# Interface edits to a minibinder against a DUF5615 domain-containing protein

A loop histidine marks the site studied here on a DUF5615 domain-containing protein from a Chloroflexota bacterium. Nearby lie charged loop residues and strands bearing valines, leucines and arginines. All structures and effects on binding described here came from computational prediction rather than experiment.

Target: MKFLVDENIAGSVTRLLQSQGHDVKVVQQAGLTGADDDTLIQMALEEGRIIVTHDKDFGAILHYPLKQHGGVILLRLHRPTPQNAVKALERVLATVSKDRIMGRVVVVEDARIRVSGERG

Starting 74-residue binder: MSEEYEYMLDSFVNAIEDYRRKNGGSLSDEELLRNAFEFYVEEEEFLGFDVSELKEMDEASLAIFIALARKRLQ

Predicted complex (target, then binder):
């Protein structure tokens, strides 16, 4: 899979994704620091990347036209330590198929994973 | 207490913490907690989740929900 990792996400998350063979772009390392959310969402959609972030404002992707490519994994943890972020991302990748992530917001909480537009 | 209610309560607790980081205020302030509830509903709706149960809470149910959330934060 292809990812765009927000600059506030722990480096151990990036290393996890790379170790699993994913194509990872990190906002800070790609020279995109200071780009607004709309610019980052558009680029992720164009490149077919899933955004990994703590920032709820990336939920705006739900309102973009032609959102068939990309998606958002939103980490909403009580204690967003690097280790907890890695564990949260591991849970998503183990339990949510790529097809369920595409064009959606996957919210990872301590006790549950929620996908926007799904009941229950 | 149902499992779904517990999940909603946990999510609301997170929203209270986020609201206080942005706006300040004391957990003893009932108006702050009610504003945090409105913030929570708005964020859930923005993320595309069904908020009908939250919007349909009567005053007594809302007061209990807020009290339980406050207790978890103390």
């Amino acid at each position: 899979m292809k990812f765009l990792v927000d600059e506030n996400i722990a480096g151990s998350v990036t290393r996890l994704l790379q170790s699993q063979g994913h194509d990872v772009k990190v906002v800070q390392q790609a020279g995109l620091t200071g780009a607004d959310d709309d610019t980052l969402i558009q680029m992720a959609l164009e490149e077919g990347r899933i955004i990994v972030t703590h920032d709820k404002d990336f939920g705006a992707i739900l309102h973009y036209p032609l959102k068939q490519h990309g998606g958002v994994i939103l980490l909403r943890l009580h204690r967003p330590t690097p280790q907890n972020a890695v564990k949260a991302l591991e849970r998503v990748l183990a339990t949510v198929s790529k097809d369920r992530i595409m064009g959606r917001v996957v919210v990872v909480e301590d006790a549950r994973i929620r996908v926007s537009g799904e009941r229950g | 207490m149902s499992e779904e209610y517990e999940y909603m309560l946990d999510s609301f607790v997170n929203a209270i913490e986020d609201y206080r980081r942005k706006n300040g205020g004391s957990l003893s302030d009932e108006e702050l907690l009610r504003n945090a509830f409105e913030f929570y509903v708005e964020e859930e709706e923005f993320l595309g989740f069904d908020v009908s149960e939250l919007k349909e809470m009567d005053e007594a149910s809302l007061a209990i929900f807020i009290a339980l959330a406050r207790k978890r934060l103390q």

The binder's first helix faced the target's His78, Glu109 and Arg112. Its second helix and the following loop ran from the target's Lys56 to Ser116. Each variant was built on, and compared with, the running best, initially the starting design.

## Variant 1: F49Y

The F49Y mutation severely compromised predicted affinity. The binder's loop residue Phe49 had rested against the target's Val107, Arg114, Val115 and Ser116. Tyrosine added only a hydroxyl, yet the binder could no longer be placed reliably, suggesting that this partly nonpolar patch accommodated the addition poorly.

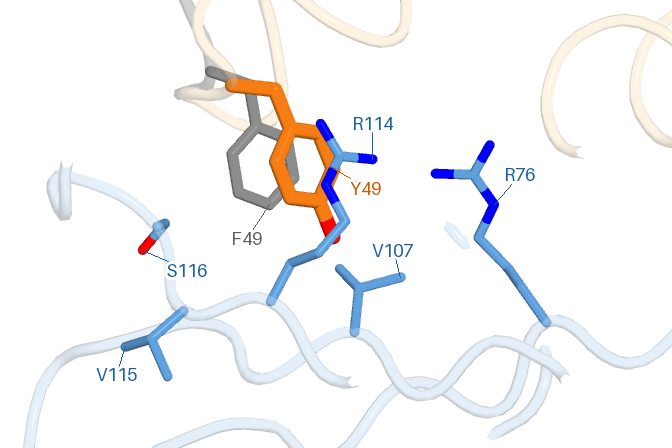
F49Y laid onto the earlier design's pose near the target's Val107, Arg114, Val115 and Ser116, with the old side chain gray, the new one orange and target residues blue. Dashes in these pictures mark polar contacts in a single prediction; the text counts only contacts that most of the models share.

## Variant 2: F49N

The F49N variant was dropped, being predicted to bind far worse. No dependable pose emerged. A small polar amide probably could not cover the target's valines as the phenyl ring had.

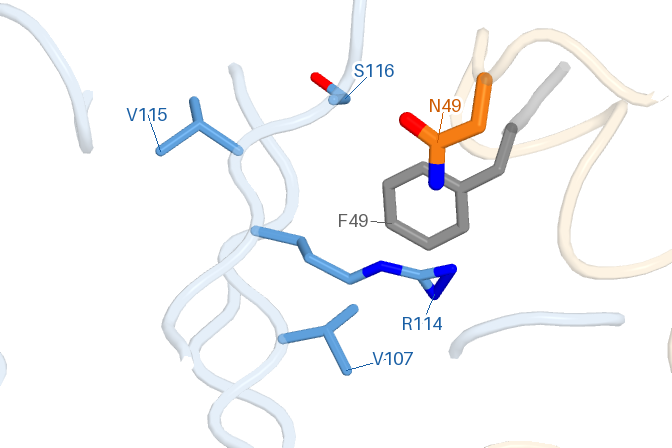
F49N with the target's Val107, Arg114, Val115 and Ser116.

## Variant 3: Y7W, N14S, D18E, F49W

For the variant combining Y7W, N14S, D18E and F49W, predicted affinity declined steeply. In the first helix, Tyr7 had contacted the target's Ala111 and Arg112, Asn14 had hydrogen-bonded to His78, and Asp18 had formed a salt bridge with Lys56. All were resized along with Phe49, and the pose became uncertain. No single edit could be blamed.

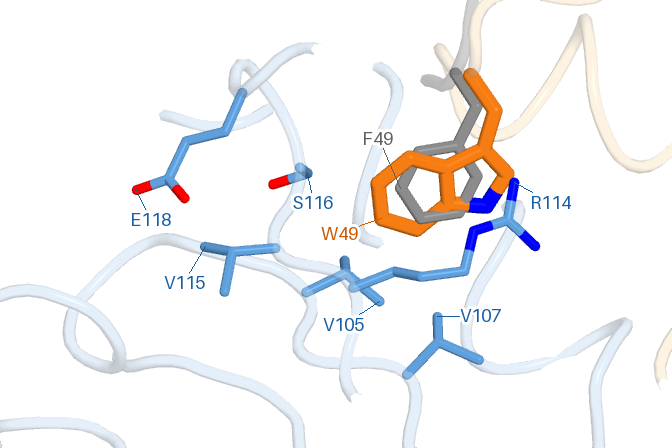
F49W with the target's Val105, Val107, Arg114 and Ser116.

## Variant 4: F49E

The F49E mutation sharply reduced modelled affinity. Although glutamate could in principle pair with the target's Arg114, no reliable arrangement was found. Charge appeared to be a poor substitute for a flat, nonpolar ring.

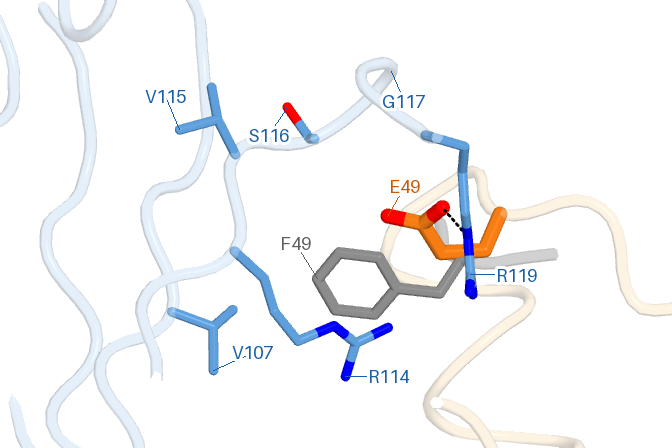
F49E with the target's Val107, Arg114, Ser116 and Arg119.

## Variant 5: M8K, D10L, D18Q, E43Q

The variant carrying M8K, D10L, D18Q and E43Q was expected to bind far worse, and its position was unresolved. The binder's Met8 had only grazed the target's Arg112, and Asp10 had lacked a consistent partner. Asp18 and Glu43 had both contacted the target's Lys56. Removing acids while adding a lysine may have disfavored this arginine-rich surface, although the edits were not separated.

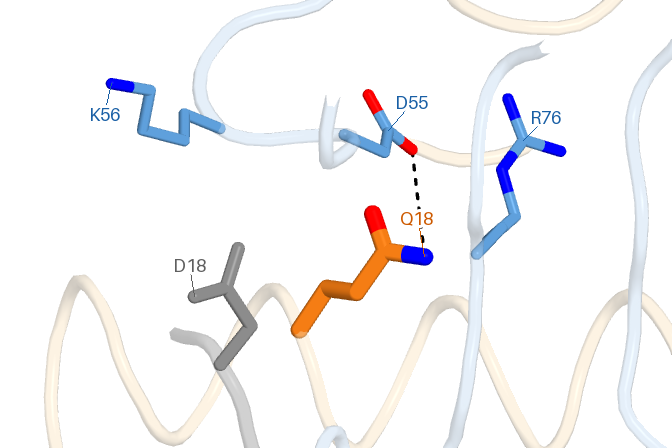
D18Q with the target's Asp55, Lys56 and Arg76.

## Variant 6: N14Y

For the N14Y variant, predicted affinity improved, and it became the running best. Asn14, in the first helix, had hydrogen-bonded to the target's His78. Tyrosine instead lay against Asp55, Arg76, Leu77 and His78 and hydrogen-bonded to Asp55. Its broad ring and polar tip plausibly suited this mixed surface.

Elsewhere, the binder's Glu43 gained a salt bridge with Arg76, Glu44 no longer sat near the like-charged Glu109, and Phe46 traded Asp57 and Gly59 for the target's Leu62.

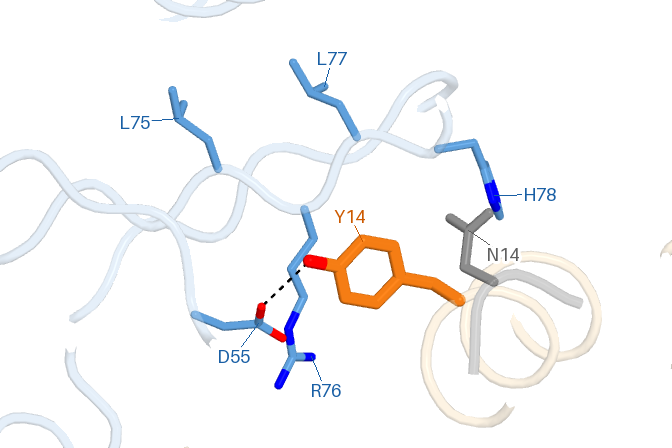
N14Y with the target's Asp55, Arg76, Leu77 and His78.

## Variant 7: D10L

The D10L mutation compromised predicted affinity. In the new running best, Asp10 of the first helix lay against the target's His78 and hydrogen-bonded to it. Leucine merely brushed the histidine. The lost hydrogen bond apparently mattered more than any relief of repulsion from the target's nearby Asp110.

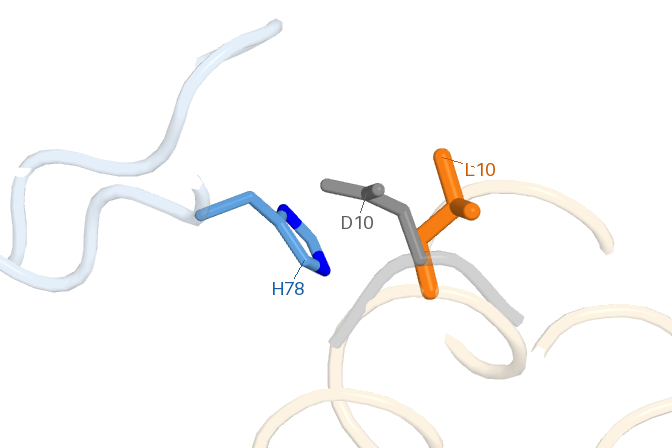
D10L with the target's His78.

## Variant 8: L47V

The L47V variant was rejected, with far weaker predicted binding and no trustworthy pose. Leu47, in the second helix, had only lightly touched the target's Arg76, Val105, Val107 and Ser116, which hardly explained so large a loss. Valine's shorter reach and lower helix propensity were possible causes.

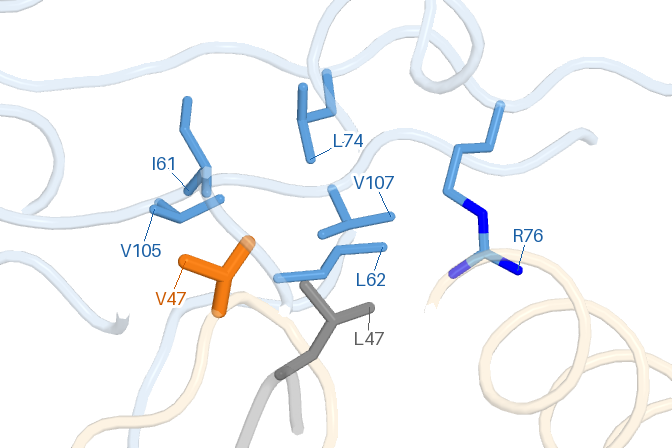
L47V with the target's Leu74, Arg76, Val105 and Val107.

## Variant 9: Y14Q, D18Q, R21D, E44Q

For the variant with Y14Q, D18Q, R21D and E44Q, computed affinity fell steeply and the placement became unreliable. The edits removed both the Tyr14 ring and the acid with which the binder's Glu44 had bridged the target's Arg76 and Arg114. Asp18 had been near the like-charged Asp55 of the target, while Arg21 had no regular contact. Their individual effects remained unknown.

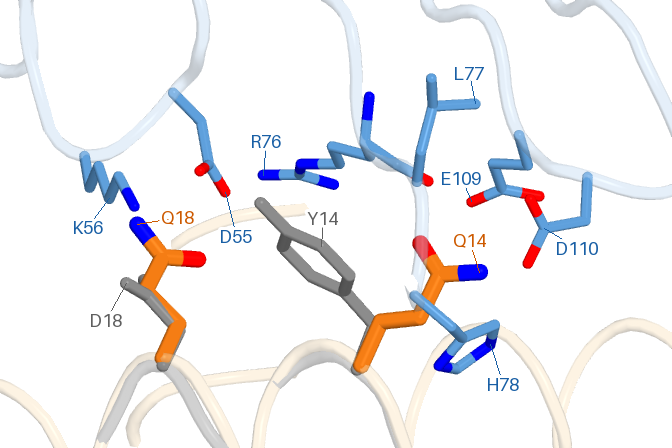
Y14Q and D18Q laid onto the earlier design's pose, with the target's Asp55, Lys56, Arg76 and His78.

## Variant 10: Y14K

The Y14K mutation greatly weakened predicted binding. Of the tyrosine's target partners, lysine retained only Leu77, and it formed no salt bridge with Asp55. The binder's Glu43 also lost its bridge to Arg76, and Phe46 left the target's Leu62. As with asparagine, the comparison suggested that a broad ring served this position better.

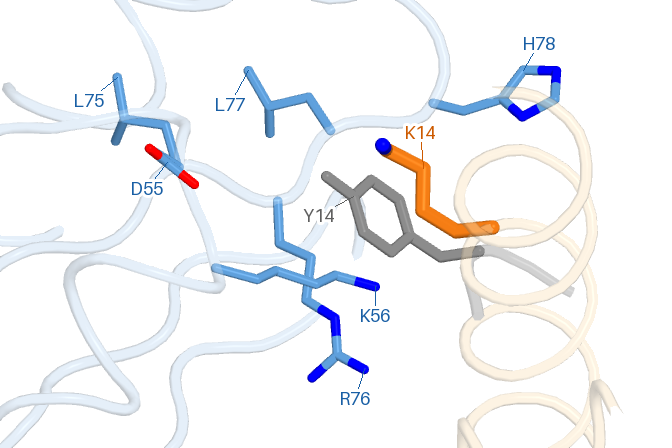
Y14K with the target's Asp55, Arg76, Leu77 and His78.

## Variant 11: F49A

The F49A variant was discarded, as it was predicted to bind far worse. The model could not settle on a pose. A methyl group presumably left bare much of the target surface from Val107 to Ser116 that Phe49 had covered.

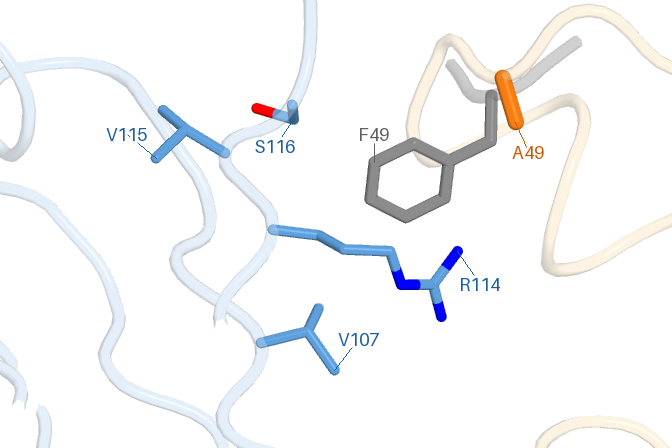
F49A with the target's Val107, Arg114, Val115 and Ser116.

## Variant 12: F49Y

For F49Y, now tested with Tyr14 present, predicted affinity again declined sharply. This time a pose was obtained: Tyr49 hydrogen-bonded to the backbone of the target's Arg114 and still contacted Arg114, Val115 and Ser116, but lost Val107. The new bond seemingly did not compensate for a poorer nonpolar fit. Together, the substitutions here implied that both the size and the nonpolar character of phenylalanine mattered.

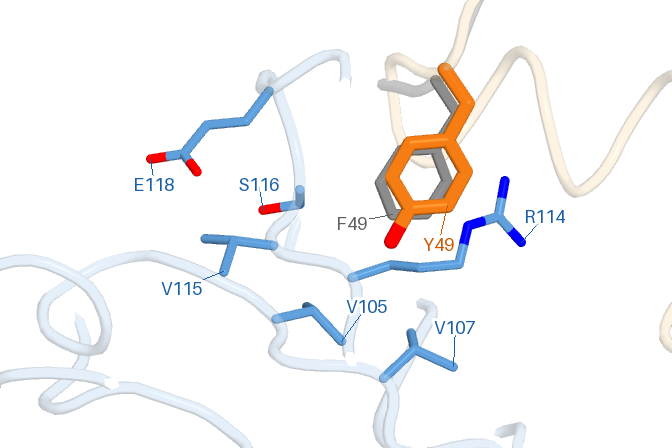
F49Y with the target's Val107, Arg114, Val115 and Ser116.

## Variant 13: F46M

The F46M mutation left predicted affinity about the same and was not carried forward. Methionine rested against the target's Leu62 just as phenylalanine had, suggesting that this position in the second helix did not require a ring.

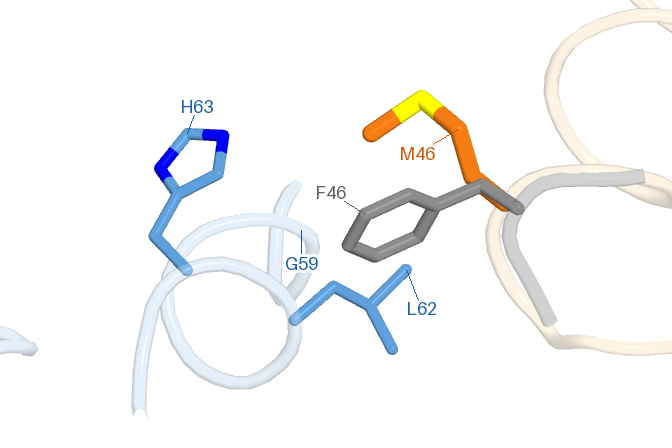
F46M with the target's Gly59, Leu62 and His63.

## Variant 14: F39Y

The F39Y variant was predicted to bind better and became the running best. Phe39, in the second helix, had made no sustained target contact, whereas tyrosine just reached the target's Lys56. The binder's Phe46 shifted from the target's Leu62 to Gly59 and Ala60, and Glu43 lost its salt bridge with Arg76. A hydroxyl may suit the lysine's polar surroundings, but these contacts did not clearly explain the gain.

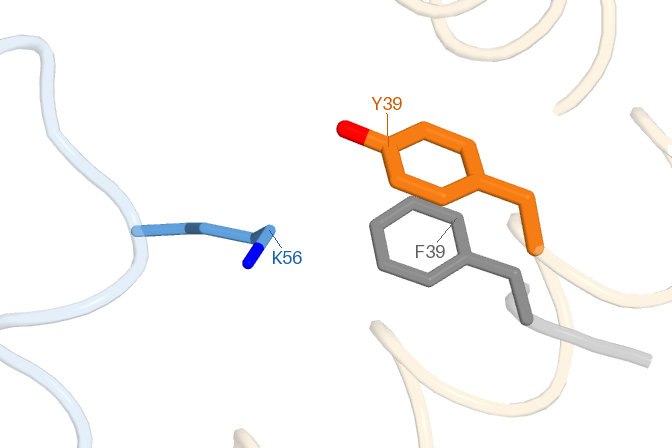
F39Y with the target's Lys56.

## Variant 15: Y7Q

For the Y7Q variant, modelled affinity held roughly steady, and Tyr7 was retained. Glutamine kept this first-helix position in contact with the target's Arg112 but lost Ala111, which therefore seemed to contribute little.

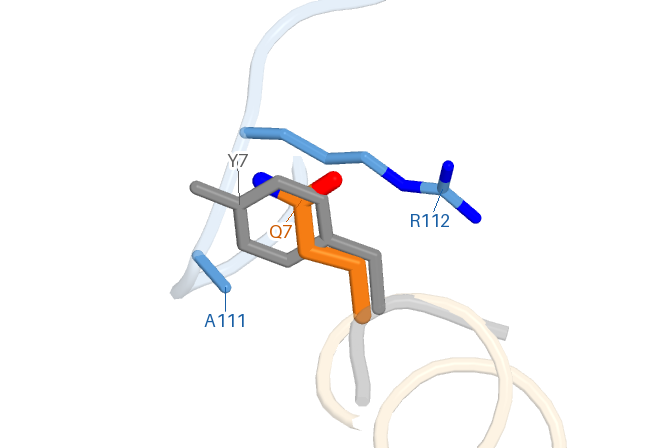
Y7Q with the target's Ala111 and Arg112.

## Variant 16: E17K, E43T, F46E, L62I

Together, E17K, E43T, F46E and L62I boosted predicted affinity, and all entered the running best. The binder's Lys17 preserved a hydrogen bond to the target's His78, and Thr43 preserved contact with Lys56. Glu46 gave up the ring's packing against Asp57, Gly59 and Ala60, but formed a salt bridge with Lys56 and touched the target's Leu62, despite lying near the negative Asp57. The binder's own residue 62, in its fourth helix, had no lasting target contact before or after.

Elsewhere, the binder's Lys22 gained salt bridges with Asp55 and Asp57, Asp10 exchanged packing against His78 for a backbone hydrogen bond to it, and Glu44 lost its bridge to Arg76. Better charge pairing may have helped, but no edit could be credited alone.

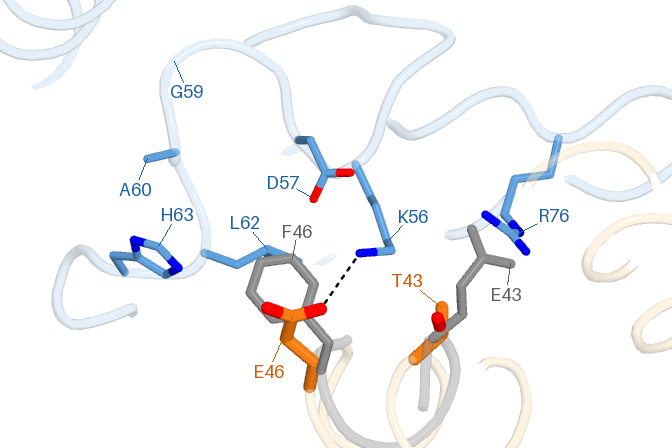
F46E and E43T with the target's Lys56, Asp57, Leu62 and Arg76.

## Variant 17: S11R, A15Q, E44Y, L47V

The variant combining S11R, A15Q, E44Y and L47V was set aside, with far worse predicted binding and an uncertain pose. The binder's Ser11 had hydrogen-bonded to the target's Glu109 and Arg112, and Ala15 had skimmed Arg76; larger residues may have crowded these places. Glu44 had paired with Arg114, and Leu47 had nestled against the target's Leu62 and Leu74. L47V alone had been damaging in an earlier background, but its share here was unknown.

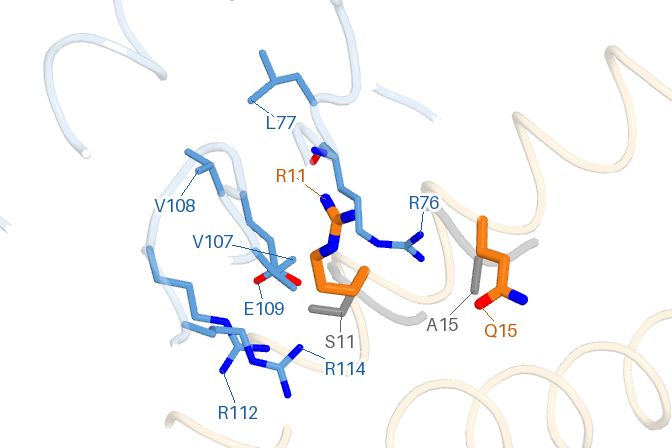
S11R and A15Q laid onto the earlier design's pose, with the target's Arg76, Glu109, Arg112 and Arg114.

## The final design and the target's preferences

The best design overall was variant 16, carrying N14Y, E17K, F39Y, E43T, F46E and L62I. It was predicted to bind far better than the start, with a confidently modelled interface.

Final binder: MSEEYEYMLDSFVYAIKDYRRKNGGSLSDEELLRNAFEYYVETEEELGFDVSELKEMDEASIAIFIALARKRLQ

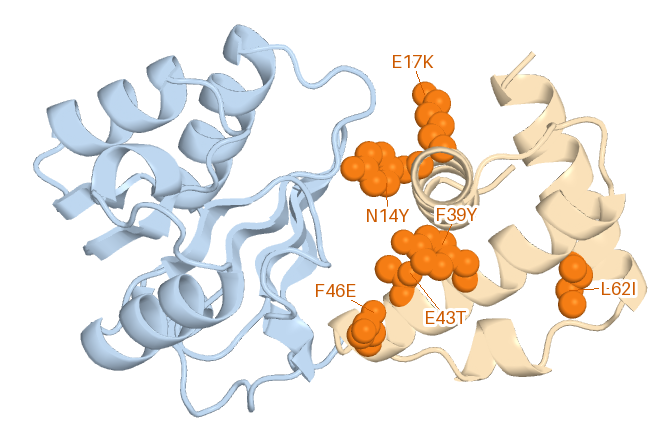
The final complex, with the target pale blue, the binder pale orange and side chains that differ from the start as orange spheres.

The predictions favored three binder side chains most clearly: phenylalanine at 49 against the target's Val107 and Arg114 to Ser116, leucine at 47 beside Leu62 and Leu74, and tyrosine at 14 across Arg76, Leu77 and His78. They also preferred a hydrogen-bonding aspartate at 10, facing His78, and tyrosine at 39, beside Lys56. Positions 7 and 46 were more tolerant.

Polar partners completed the modelled interface, although their individual value was not isolated: the binder's Ser11 for the target's Glu109 and Arg112, Lys17 for His78, Lys22 for Asp55 and Asp57, Glu44 for Arg114, and Glu46 for Lys56. The predictions argued against leucine at 10, lysine at 14, valine at 47 and every replacement tried for Phe49, even one as similar as tyrosine.